# Side-chain substitutions in a minibinder against ribonuclease VapC

The site on ribonuclease VapC from Terriglobia poses a mixed chemical problem. Its largely helical surface sets aromatic and aliphatic side chains among arginines, lysines and carboxylates, so a binder must cover nonpolar patches without stranding the charges beside them. The starting point is a 77-residue minibinder.

Target sequence: MSSLYFDTAYVGKCYLNEPDSATVRELARSAERVHTSALCIAEFSCALHRKVREGSLEQRDARKLADFFLEDVANETWNLVPVSDRILRQVDTLIRRLPKSLPLRTGDAIHIVSAIEAGFPEIWTNDRHLLAAAAHFGIKGRSV

Starting binder sequence: QIKFDPGMSPEEVVRAFYEAAQESGRPGFFPIFADLSLYAKYVADEDEEDDDDSDEERRELERDLYRAFLEYMRRRQ

All structures and binding effects described here are computed, not measured. Each mutant is made from the current lead, the best design up to that point, and compared with it.

## 1. K41Y

Binder Lys41, in helix 2, only grazes target Glu26. The K41Y mutant has lower predicted affinity than the current lead and is dropped. The tyrosine finds no lasting contact, and the loss may reflect removal of a positive charge near the glutamate.

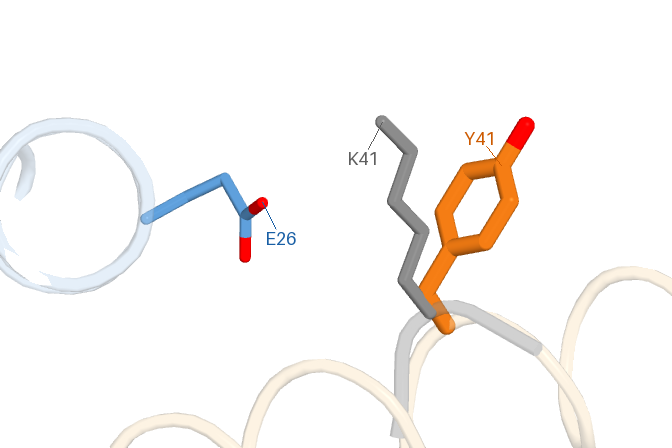
K41Y beside target Glu26, with the old side chain gray, the new one orange and target residues blue, as in all close-ups. These views use one predicted model apiece and draw its polar contacts as dashes; the text follows the consensus of the predictions, so the two can differ.

## 2. M73A

Binder Met73, in helix 3, rests against target Phe68. With M73A, predicted binding moves downward, and methionine stays. Alanine still touches Phe68, but a lone methyl group probably covers the ring less fully than the long, flexible thioether.

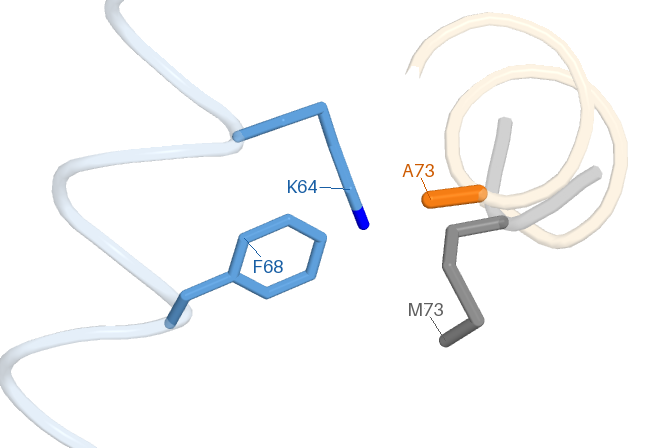
M73A with target Lys64 and Phe68.

## 3. F29M

Binder Phe29, in helix 2, lies against target Phe68 and Glu71, and its backbone hydrogen-bonds to target Asp72. On testing F29M, modelled binding holds about steady, and the current lead is retained. Methionine keeps the Phe68 contact and the backbone bond but leaves Glu71, suggesting that an aromatic ring is not essential here.

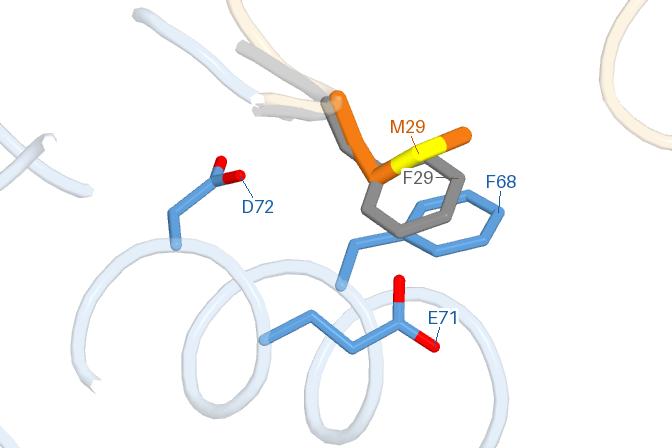
F29M with target Phe68, Glu71 and Asp72.

## 4. M73Q

This mutation returns to binder Met73 and its contact with target Phe68. Following M73Q, the binder is predicted to bind far more weakly, and the mutant is discarded. No reliable binding arrangement emerges. Glutamine is close to methionine in length, so the likely fault is a polar amide against the aromatic ring. Taken with alanine, this suggests that polarity costs more here than lost bulk.

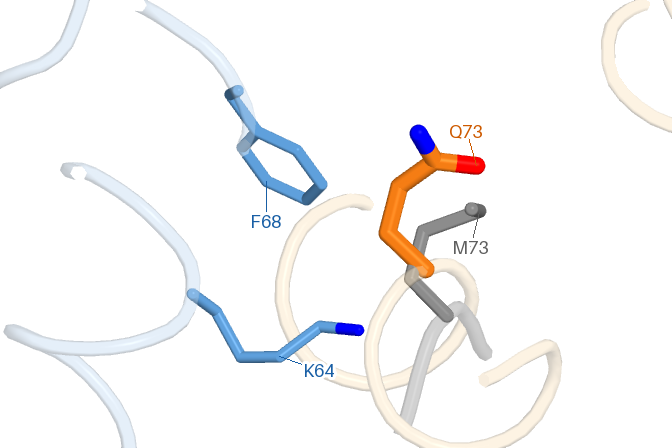
M73Q laid onto the earlier design's pose, with target Lys64 and Phe68.

## 5. A34E

Binder Ala34, in helix 2, sits against target Arg25 and Arg29. A34E is computed to destabilize the complex severely and is not kept. The mutant cannot be placed on the target with confidence. Although a carboxylate would complement the arginines in charge, the space may admit little more than a methyl group.

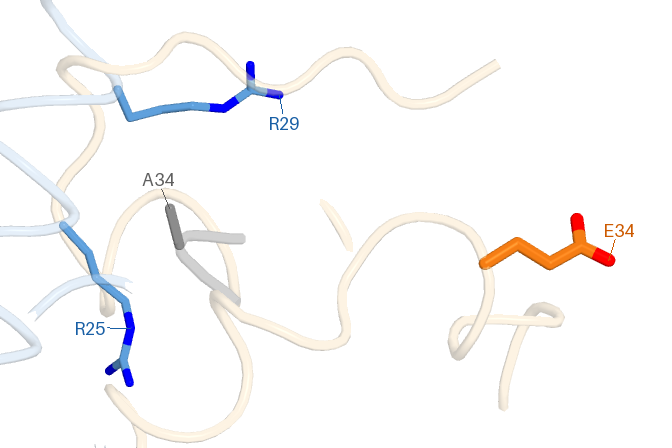
A34E superposed on the earlier pose, with target Arg25 and Arg29.

## 6. D35T

Binder Asp35, in helix 2, forms a salt bridge with target Arg29. Predicted affinity for D35T is much lower than for the current lead, which stands. No dependable pose is found. Neutral threonine cannot supply the ion pair, which probably helps hold helix 2 in position.

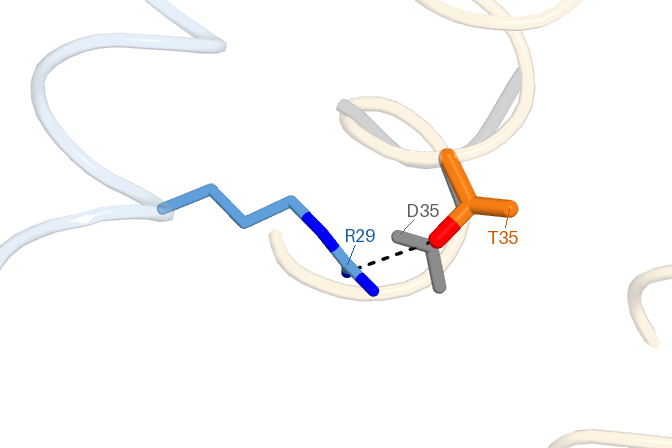
D35T with target Arg29.

## 7. P27G

Binder Pro27, in the loop before helix 2, contacts target Asn75. Modelled binding turns sharply downward with P27G, so proline remains. The mutant has no well-defined position on the target. Glycine removes both the ring's contact surface and its restraint on the backbone, and either loss could be responsible.

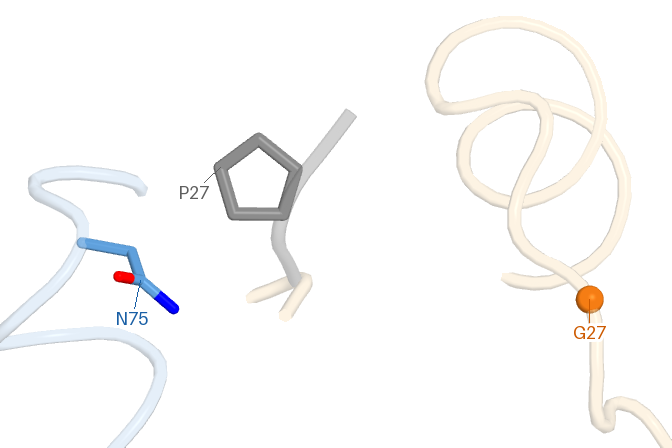
P27G laid onto the earlier pose, with target Asn75.

## 8. F29H

Binder Phe29, which touches target Phe68 and Glu71 and bonds to Asp72 through its backbone, now becomes histidine. With F29H, binding drops in the model, and the mutation is set aside. Histidine preserves these contacts and adds a hydrogen bond to Glu71. Since methionine is tolerated, nonpolar character beside Phe68 seems to matter more than a ring or an extra polar bond.

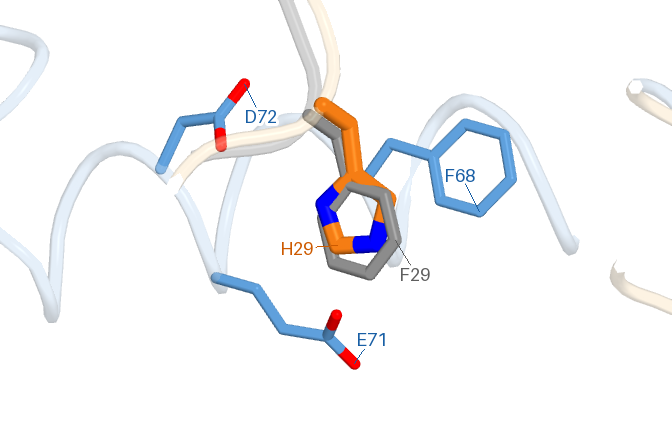
F29H with target Phe68, Glu71 and Asp72.

## 9. A34T

Threonine next replaces binder Ala34, which lies against target Arg25 and Arg29. After A34T, the binder is expected to bind much more weakly, and alanine is retained. The model gives no trustworthy complex. Threonine is branched at its β-carbon and suits helices poorly, but the similar result with glutamate points to limited room as the shared cause.

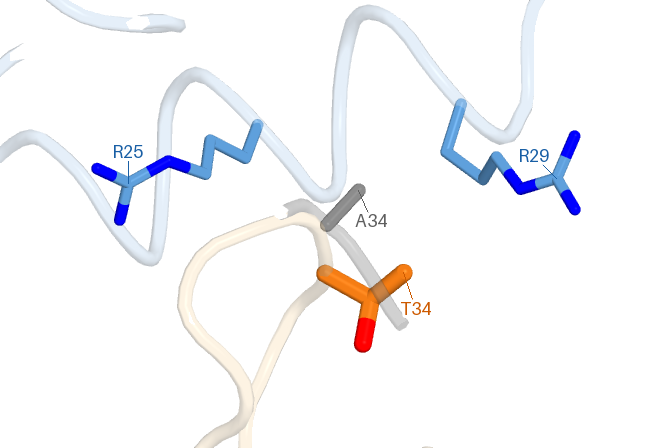
A34T superposed on the earlier pose, with target Arg25 and Arg29.

## 10. F30Q

Binder Phe30, in helix 2, nestles among target Cys14, Tyr15, Ala28, Thr77 and Trp78, with a backbone hydrogen bond to Asp72. F30Q is predicted to destabilize the complex greatly and is rejected. No credible binding mode remains. This pocket is mostly nonpolar, and an amide buried there would probably shed water without finding adequate partners.

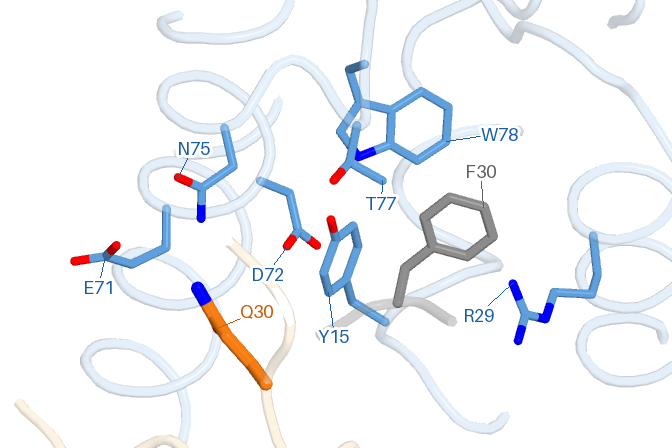
F30Q laid onto the earlier pose, with target Tyr15, Arg29, Glu71, Asp72, Asn75, Thr77 and Trp78.

## 11. Q77R

Binder Gln77, the C-terminal residue, touches target Lys64. The Q77R mutant is similar to the current lead in computed affinity and is not adopted. Arginine makes no persistent contact with the target, so the original one appears to contribute little.

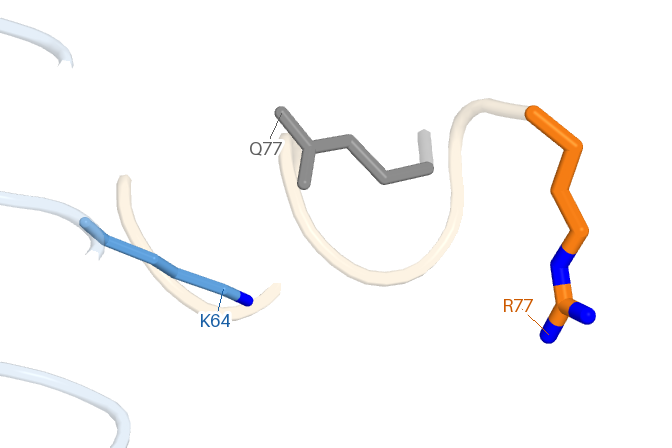
Q77R with target Lys64.

## 12. S37E

Binder Ser37, in helix 2, lies against target Ala22 and hydrogen-bonds to target Arg25. For S37E, the predicted change in binding is steeply downward, and serine stays. The pose becomes uncertain. As at position 34, a nearby arginine is not enough to favor glutamate, perhaps because the longer side chain crowds a spot that a small hydroxyl fits.

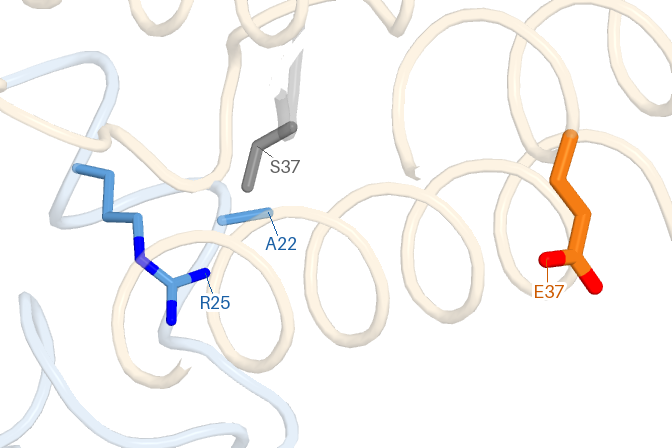
S37E superposed on the earlier pose, with target Ala22 and Arg25.

## 13. F33L

Binder Phe33, in helix 2, contacts target Tyr15, Arg25, Leu65 and Phe68. With F33L, modelled binding rises, and this mutant becomes the current lead. Leucine keeps Tyr15 and Arg25 but no longer reaches Leu65 or Phe68. Lost contacts do not explain a gain, though a smaller nonpolar side chain may let the helix settle more comfortably.

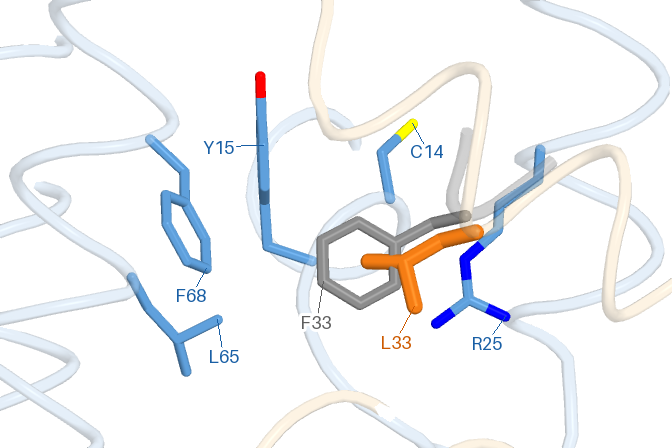
F33L with target Cys14, Tyr15, Arg25, Leu65 and Phe68.

## 14. F69I

Binder Phe69, in helix 3, leans on target Phe68. Following F69I, the binder is predicted to hold the target far more weakly, and the F33L lead stands. No convincing complex is obtained. Isoleucine is also hydrophobic, so the reach or flat face of the ring probably matters, whether for meeting Phe68 or for supporting the binder's own fold.

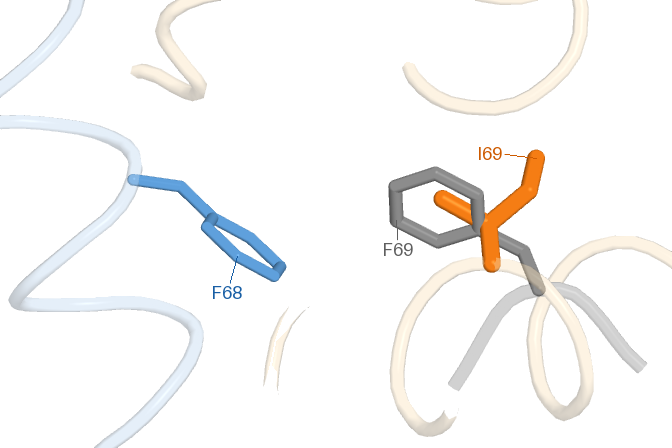
F69I laid onto the earlier pose, with target Phe68.

## 15. R26Y

Binder Arg26, in the loop before helix 2, lies near the like charge of target Arg29. R26Y strongly destabilizes the computed complex and is not carried forward. The mutant lacks a reliable pose. The contacts do not account for this, since removing a repulsion would be expected to help; the arginine may have a role within the binder.

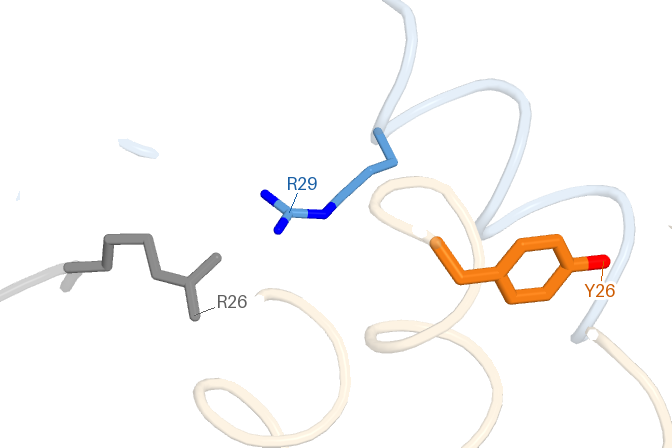
R26Y superposed on the earlier pose, with target Arg29.

## 16. F30M

Methionine now replaces binder Phe30 in the pocket lined by target Cys14, Tyr15, Ala28, Thr77 and Trp78. The F30M mutant has higher predicted affinity and becomes the current lead, with F33L retained. It touches the same residues and keeps the backbone bond to target Asp72. A flexible chain may fit the pocket better than a rigid ring, provided it is nonpolar, as the contrast with glutamine suggests.

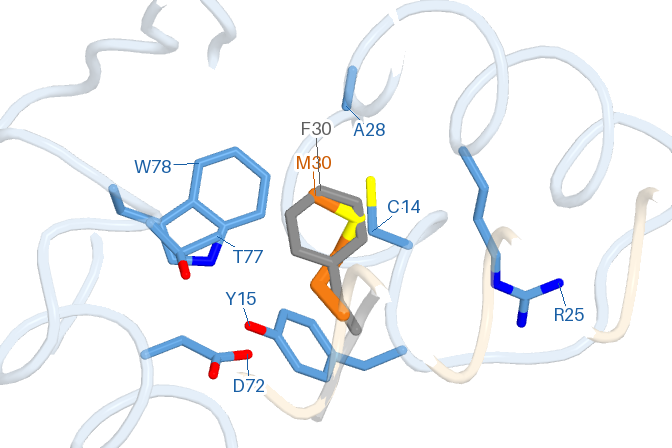
F30M with target Cys14, Tyr15, Arg25, Ala28, Asp72, Thr77 and Trp78.

## 17. L70K

In the current lead, binder Leu70 in helix 3 contacts target Asp61 and Leu65. L70K sends predicted binding sharply downward and is discarded. Lysine still touches Asp61 and forms a salt bridge with it, but loses Leu65. Elsewhere, binder Lys41 loses a salt bridge to target Glu26, while binder Arg74 loses its salt bridge to target Glu58 and its contact with target Arg60, and comes near the like charge of target Lys64. The new ion pair apparently cannot repay the lost nonpolar contact and these wider shifts.

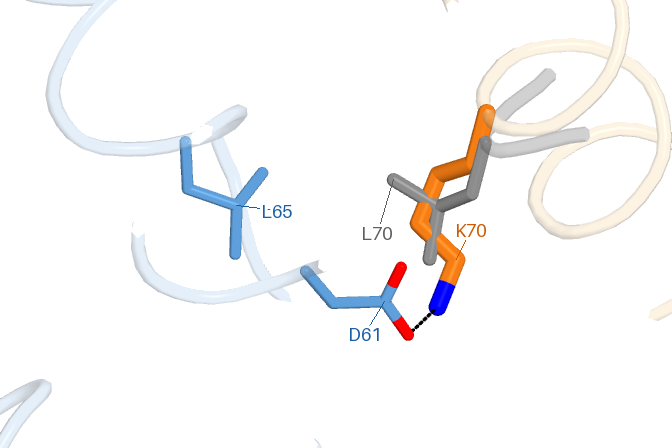
L70K with target Asp61 and Leu65.

## The final design and what the target favors

The best design overall carries F30M/F33L. Its modelled interface is confident, and its predicted binding is far better than that of the starting design.

Final binder sequence: QIKFDPGMSPEEVVRAFYEAAQESGRPGFMPILADLSLYAKYVADEDEEDDDDSDEERRELERDLYRAFLEYMRRRQ

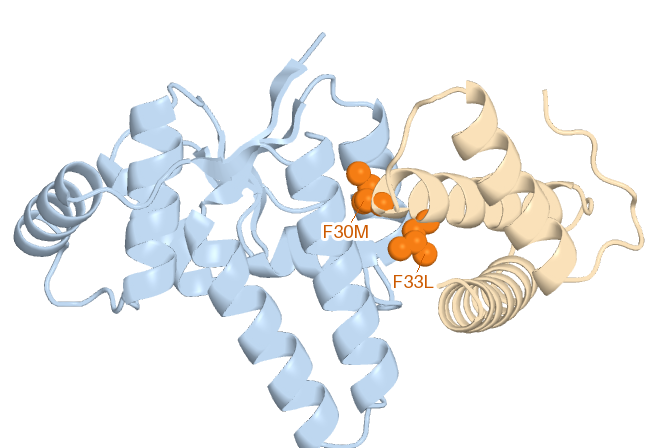
The whole final complex, with the target pale blue, the binder pale orange and the side chains that differ from the start as orange spheres.

The predictions favor a nonpolar center built from binder helices 2 and 3. Position 30 does best with methionine in the pocket by target Tyr15 and Trp78, and position 33 with leucine against target Tyr15 and Arg25. Around target Phe68, they favor phenylalanine or methionine at binder position 29, phenylalanine at 69 and methionine at 73, with Leu70 covering target Leu65 nearby. Binder Tyr66 contacts target Tyr15, Leu16 and Asn17 and hydrogen-bonds to the Tyr15 backbone, although its importance is untested.

Facing target Arg25 and Arg29, the predictions favor small side chains at binder Ala34 and Ser37 and a carboxylate at Asp35. In the final model, binder Lys41 pairs with target Glu26, and binder Arg74 with target Glu58 and Asp61. Binder Arg26 and Pro27 are best preserved, whereas position 77 tolerates arginine.

The changes to avoid, on these predictions, are polar or charged side chains at binder positions 29, 30, 70 and 73, larger ones at 34 and 37, and smaller ones at 69 and 73. An added hydrogen bond or salt bridge is not expected to compensate for lost nonpolar character at the center of this site.